A minibinder against a fructose phosphotransferase

The starting design is a 75-residue minibinder that rests two helices and an N-terminal loop on a largely helical surface of its target, protein-N(pi)-phosphohistidine--D-fructose phosphotransferase from Gammaproteobacteria. All structures and binding effects described here are computed predictions, not experimental measurements.

The target sequence, possibly one domain of the protein: MIKLHISAVTACISGVAHTYMAATQLEKIAPSRNWQIKVETQGALGIENELQPDDIAQSDVVLLIHNTAIKMPERFEKCRCIEMDISQFLLNNNKLCQAVEKIMLRPQGTRVVLD

The starting binder: NPQGTFTLREFIRLITRKAERIVERYRNGESSAEEAVRDLRELIYFAKQFYKEFMALSEEDGIDPNPDDDEDLLQ

Backbone model:
Amino acid sequence: MIKLHISAVTACISGVAHTYMAATQLEKIAPSRNWQIKVETQGALGIENELQPDDIAQSDVVLLIHNTAIKMPERFEKCRCIEMDISQFLLNNNKLCQAVEKIMLRPQGTRVVLD
Amino acid sequence: NPQGTFTLREFIRLITRKAERIVERYRNGESSAEEAVRDLRELIYFAKQFYKEFMALSEEDGIDPNPDDDEDLLQ
Repeated sequence: MIKLHISAVTACISGVAHTYMAATQLEKIAPSRNWQIKVETQGALGIENELQPDDIAQSDVVLLIHNTAIKMPERFEKCRCIEMDISQFLLNNNKLCQAVEKIMLRPQGTRVVLD
Repeated sequence: NPQGTFTLREFIRLITRKAERIVERYRNGESSAEEAVRDLRELIYFAKQFYKEFMALSEEDGIDPNPDDDEDLLQ
């Protein structure tokens, strides 16, 4: 498998369980898919593991897993972005994983919103 | 069948890592004792809210997180 550099942001309305559960799930699925991943959480404890400009510049795909507005979304305007509802992702991440494979066939700046 | 189900062991590991980070920052001089105590109190409140939300999600999804043992730990 080709290694992918992936940046992700998780955020939920309460900023508690869903935010951190989603970050954990992303980190768990990454090794088997050869993803080098960094997950920024925007939760009740503030922004943690914040994506830096170099992280974003190196990213093949940016994953926005949220049900509330994320902070500083303009950072990703030139990236391949996949957006998914955080509850849907926690229920089943297969759609996200398939979308990552498909978006690699599209140019930078492509945005995909999953149900 | 949901993949990568979040477990109670993972919850404990998450809270533990956050607590260790707070103590490490204090030991490294990056925070004061007052800041470290405040951060630990905030973490305890966060952990209680997390546990409540996690237990509610587990009931809805039908996942058994072994709630009796862990519920006693947090009360």

Binder residues Phe6, Phe46 and Phe50 cover a mostly nonpolar patch formed by target Val16, Ala17, Tyr20, Met21, Thr24 and Leu45. On either side lie salt bridges, from binder Glu10 to target Lys28 and from binder Lys18 to target Glu48. Each trial makes one mutation in the baseline, the best design so far.

Trial 1 tries Phe46Leu in the binder's second helix, where the ring lies against target Val16, Tyr20 and Leu45. Predicted binding drops. The variant cannot be placed reliably, but leucine may be too small to cover what the ring does.

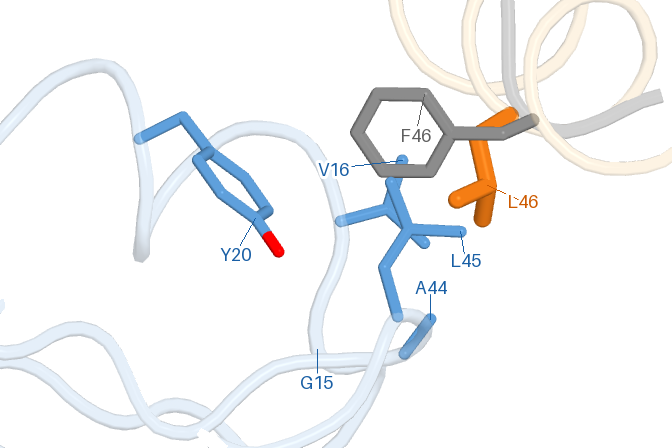
Phe46Leu laid onto the baseline pose, with the old side chain gray, the new one orange, and target residues including Val16, Tyr20 and Leu45 blue. In every panel, a dashed line is a polar contact in that particular model; a bond that most other predictions lack is treated as absent in the text.

Trial 2 makes Phe6Leu in the binder's N-terminal loop, replacing a ring that touches target Met21 and Thr24. The mutation is expected to lower affinity. Its new contacts are uncertain, though the result suggests that nonpolar character alone is not enough here.

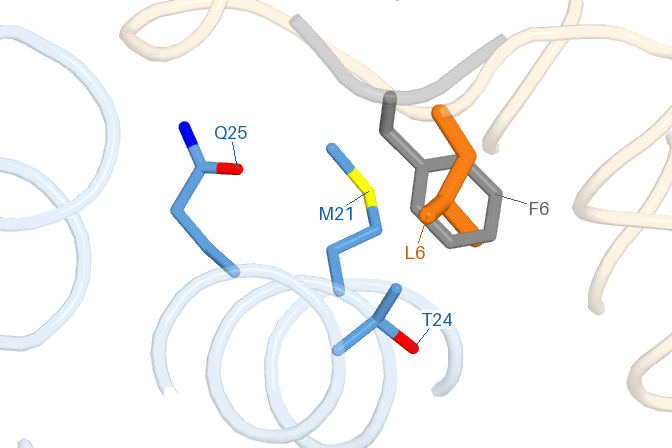
Phe6Leu beside target Met21, Thr24 and Gln25.

Trial 3, Glu10Leu, replaces a first-helix glutamate that leans on target Lys28 and pairs with its charge. This variant is modelled to bind worse. No dependable arrangement emerges, but leucine cannot form a salt bridge, which is the likely cost.

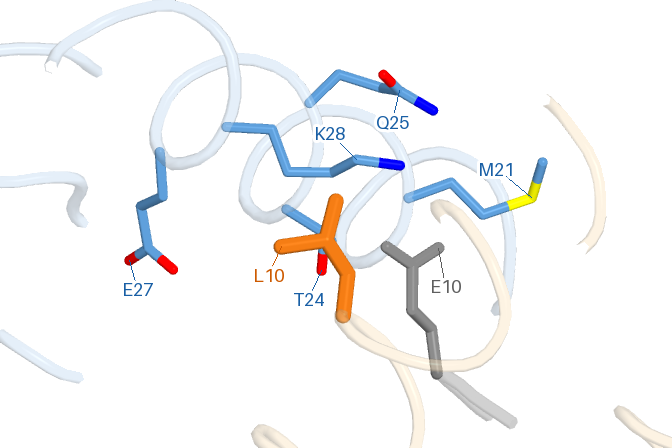
Glu10Leu laid onto the baseline pose, near target Thr24, Glu27 and Lys28.

Trial 4, Phe46Tyr, adds a hydroxyl to the ring that meets target Val16, Tyr20 and Leu45. The computed verdict is a loss. The binder's position is unresolved; plausibly a polar group is hard to accommodate among these nonpolar neighbors.

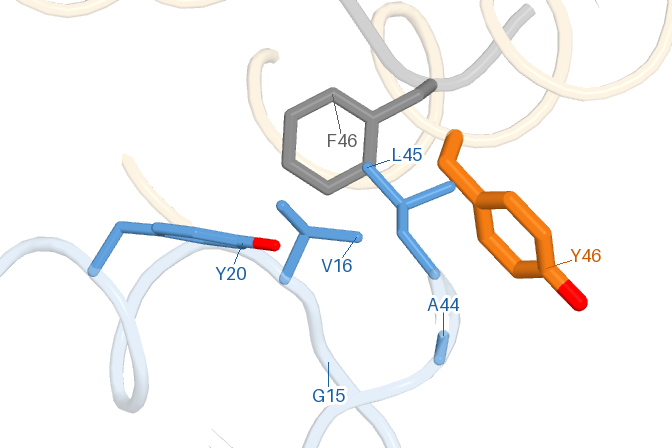
Phe46Tyr with target Val16, Tyr20, Ala44 and Leu45.

Trial 5 tries Phe6Ala, trimming the side chain over target Met21 and Thr24 to a methyl group. Binding falls, according to the model. There is no trustworthy structure to inspect, but alanine presumably leaves that surface uncovered. The starting design is still the baseline.

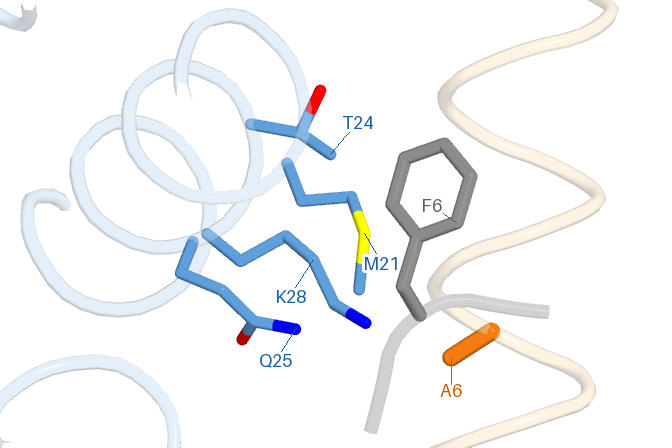
Phe6Ala laid onto the baseline pose, near target Met21 and Thr24.

Trial 6, Glu42Arg, reverses the charge of a second-helix residue that touches target Leu45. The mutation is expected to raise affinity and joins the baseline. Arginine also touches Leu45, while binder Glu10 stops packing against target Lys28 but retains the salt bridge. These contacts do not explain the gain, although a longer-range effect of charge is possible.

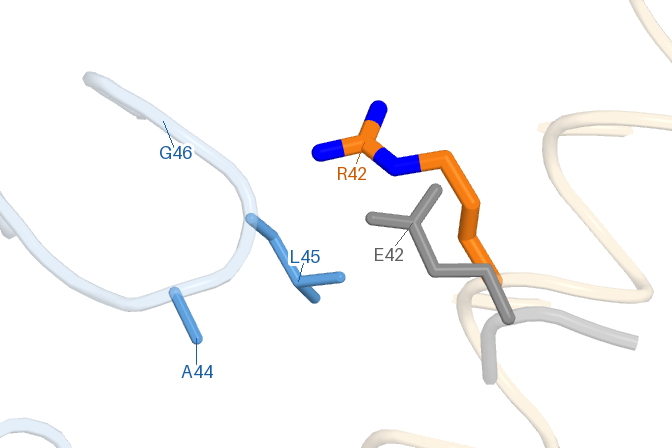
Glu42Arg beside target Ala44, Leu45 and Gly46.

Trial 7 applies Phe46Tyr with Arg42 now present, again altering the ring against target Val16, Tyr20 and Leu45. The variant is predicted to bind far worse. Once more it has no reliable placement, and the hydroxyl seems unwelcome whichever charge the binder carries at position 42.

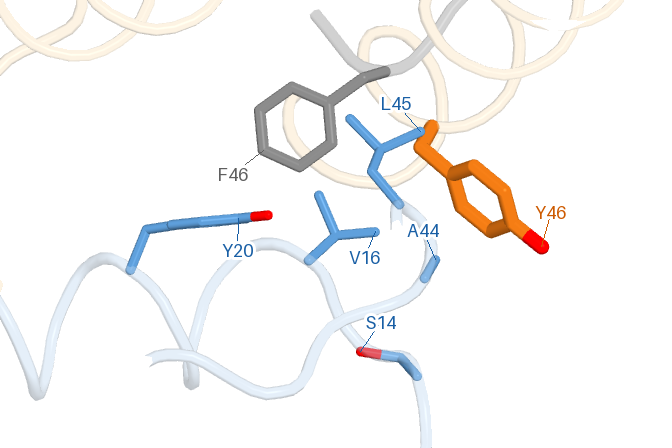
Phe46Tyr with target Ser14, Val16, Tyr20 and Leu45.

Trial 8, Asp61Asn, turns an acid into a neutral amide at a second-helix position with no consistent target contact. The predicted verdict is a gain, and Asn61 is carried forward with Arg42. Asparagine makes no lasting contact at this stage either, though a backbone hydrogen bond appears between binder Thr5 and target Gln25. Both accepted mutations remove negative charge, which may matter, but no local contact accounts for this one.

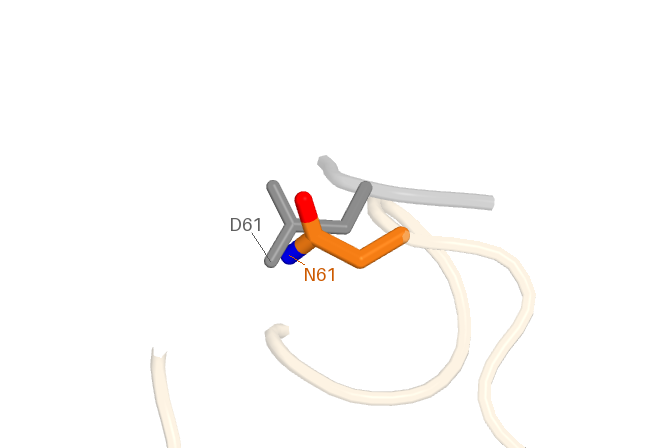
Asp61Asn, with no target residue near enough to be drawn.

Trial 9 tries Phe6Leu on this baseline, taking away the ring that covers target Met21 and Thr24. Modelled binding drops sharply. The geometry of the complex is uncertain, but the leucine and alanine results together suggest that the loop needs a broad, flat side chain as its anchor.

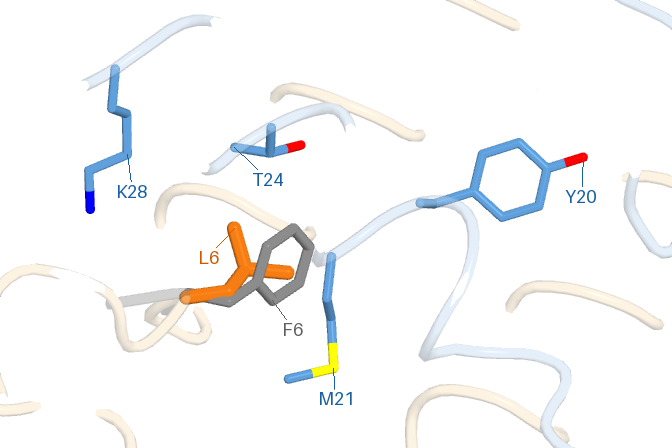
Phe6Leu among target Tyr20, Met21, Thr24 and Lys28.

Trial 10, Phe46Val, puts a short, branched side chain where the ring spans target Val16, Tyr20 and Leu45. Affinity is expected to decline. Valine reaches target Ala44 and Leu45 but neither Val16 nor Tyr20, and binder Glu53 also loses its packing against Val16. Phenylalanine probably suits this site because it reaches farther than valine or leucine without bringing tyrosine's hydroxyl.

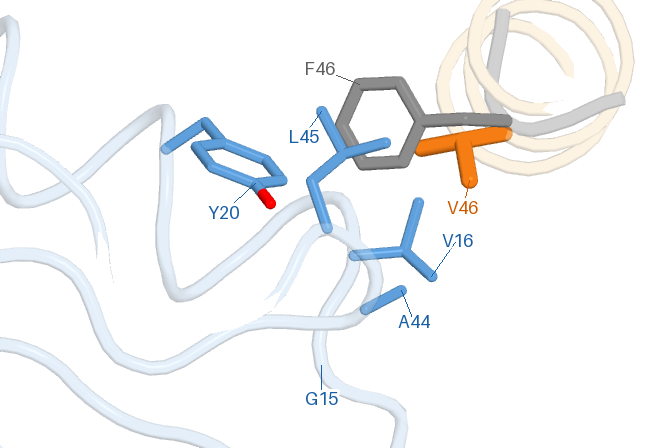
Phe46Val with target Val16, Tyr20, Ala44 and Leu45.

Trial 11, Glu10Asp, shortens by one carbon the binder side chain that forms a salt bridge with target Lys28. This variant is computed to bind far better and becomes the baseline. Aspartate keeps the bridge and fits against both Thr24 and Lys28 of the target. In the loop, binder Gln3 gains a backbone hydrogen bond to target Asn93, while the one from Thr5 to target Gln25 disappears. The shorter acid may let the surfaces sit more snugly with their charges still paired.

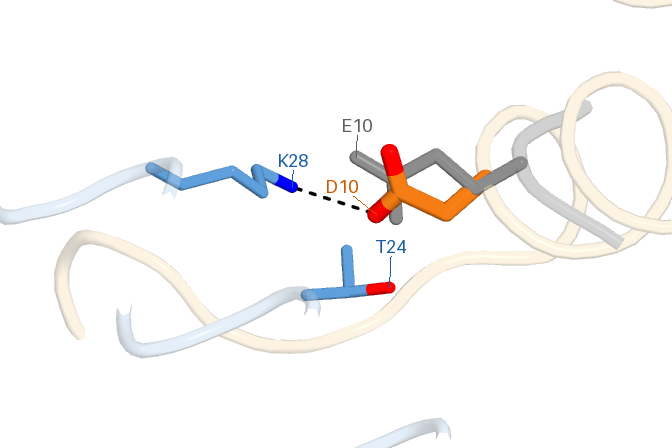
Glu10Asp beside target Thr24 and Lys28.

Trial 12, Asp10Leu, exchanges that acid, lodged against target Thr24 and Lys28, for a nonpolar residue of similar shape. The modelled verdict is a large loss. Leucine only grazes those residues, and the salt bridge is gone. The binder's loop gives up target Asn93 for contacts with Leu91, Met21 and Gln25, while binder Phe50 and Leu57 lose target Met21 and His18, respectively. As in trial 3, the carboxylate appears to be what matters.

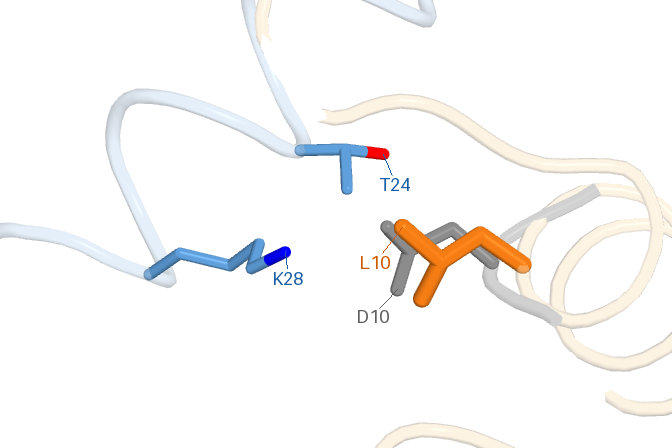
Asp10Leu beside target Thr24 and Lys28.

Trial 13 tries Phe50Tyr at the second-helix ring that sits on target Val16, Ala17, Tyr20 and Met21. Predicted binding falls steeply. Tyrosine keeps all these partners except Met21. Elsewhere, binder Gln3 loses its bond to target Asn93, Asp10 its packing against target Lys28, and Asn61 a contact with target Leu91 that the baseline has by now acquired. Making room for the hydroxyl may shift the whole binder.

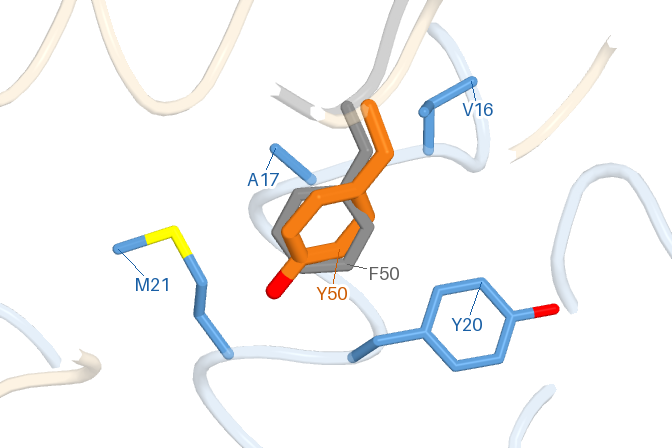
Phe50Tyr with target Val16, Ala17, Tyr20 and Met21.

Trial 14, Pro65Tyr, alters a loop residue beyond the second helix that has no stable contact with the target. The mutation is expected to lower affinity greatly. Tyrosine finds no steady partner either, yet binder Gln3, Asp10 and Asn61 lose the same contacts as in trial 13. Proline restricts the backbone, so its removal could loosen the binder, but nothing at the site itself explains the result.

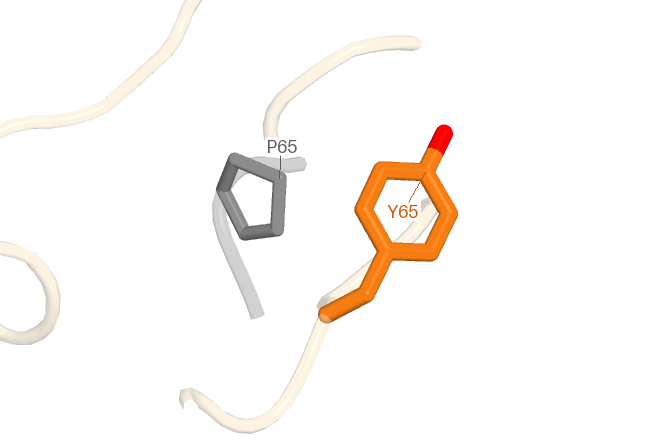
Pro65Tyr, with the earlier binder laid onto the new pose and no target residue close enough to show.

Trial 15, Lys18Pro, replaces a first-helix lysine that lies along target Tyr20 and Leu45 and forms a salt bridge with Glu48. The variant is predicted to bind worse. Proline holds none of these contacts, and binder Leu14 parts from target Tyr20. Binder Glu53 trades its hydrogen bond to target Ser14 for one to the Val16 backbone and comes against Gly15. Losing both the lysine's packing and its charge is the probable cause, perhaps with some strain in the helix.

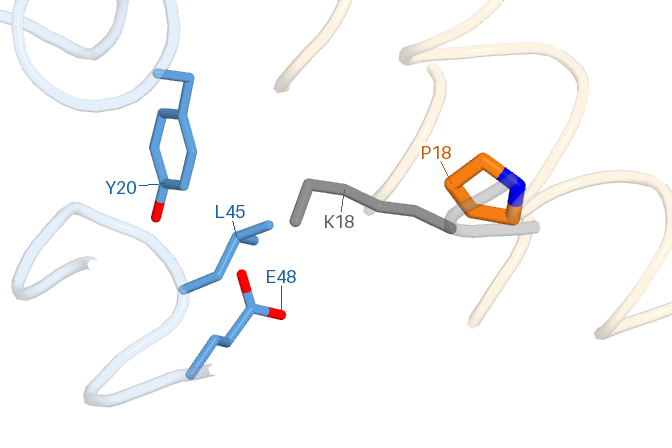
Lys18Pro near target Tyr20, Leu45 and Glu48.

Trial 16, Lys18Gly, removes altogether the side chain that meets target Tyr20, Leu45 and Glu48. The computed verdict is a heavy loss. Glycine has no lasting hold on the target, binder Glu53 rearranges as in trial 15, and binder Leu57 leaves target His18. The missing lysine interactions probably underlie both results, though the contacts do not clearly show why glycine costs more than proline.

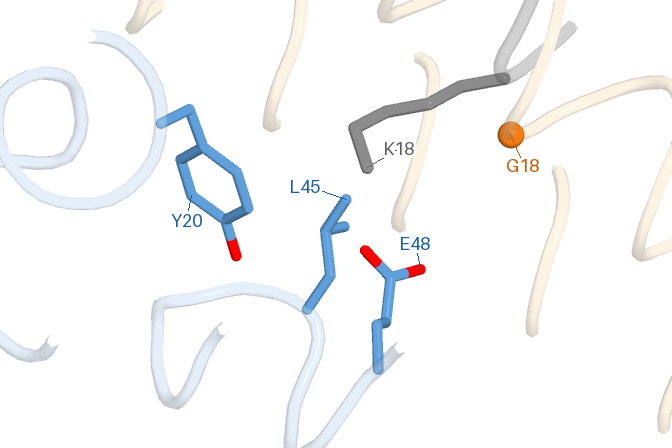
Lys18Gly near target Tyr20, Leu45 and Glu48.

Trial 17 tries Gly4Glu at a binder loop position that only brushes target Gln25, Lys28 and Ile29. Predicted binding holds about steady, and the baseline keeps glycine. Glutamate rests on target Ile29, forms a salt bridge with Arg33 and hydrogen-bonds to Asn93. However, binder Gln3 loses its own bond to Asn93, and Asp10 its packing against target Lys28, so the gains and losses may cancel.

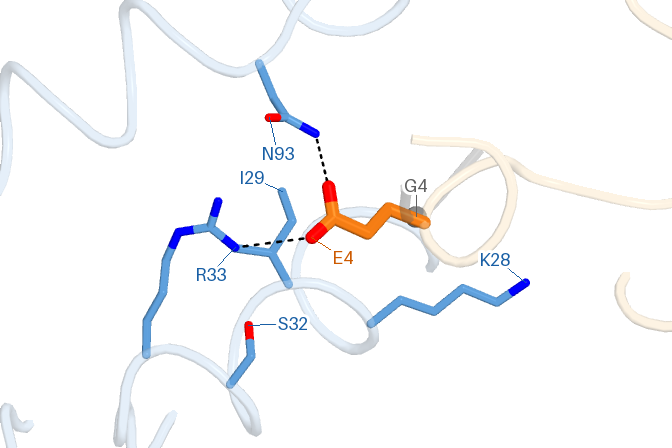
Gly4Glu with target Lys28, Ile29, Arg33 and Asn93.

The best design overall carries Glu10Asp, Glu42Arg and Asp61Asn. It is predicted to bind far better than the start, and its interface is modelled with confidence.

Its sequence: NPQGTFTLRDFIRLITRKAERIVERYRNGESSAEEAVRDLRRLIYFAKQFYKEFMALSEENGIDPNPDDDEDLLQ

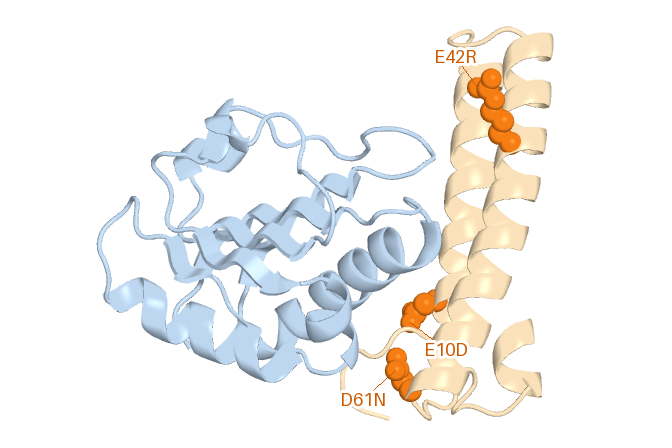
The final complex, with the target pale blue, the binder pale orange and the side chains that differ from the start as orange spheres.

Against this target, the predictions favor a core of three binder phenylalanines: Phe6 on target Met21 and Thr24, Phe46 on target Val16, Tyr20 and Leu45, and Phe50 on target Val16, Ala17, Tyr20 and Met21. They also favor complementary charges on either side, with an acid at binder position 10, preferably aspartate, facing target Lys28, and Lys18 reaching past target Tyr20 and Leu45 to Glu48.

Binder Leu14, Phe54 and Leu57 extend the nonpolar surface, while Glu53, Gln3 and Thr5 supply hydrogen bonds, though no trial tests these positions. Arginine at 42, asparagine at 61 and proline at 65 are preferred for reasons the contacts leave open. The changes to avoid, by these predictions, are smaller aliphatic residues at 6 or 46, tyrosine at 46 or 50, and the loss of the charged side chain at 10 or 18.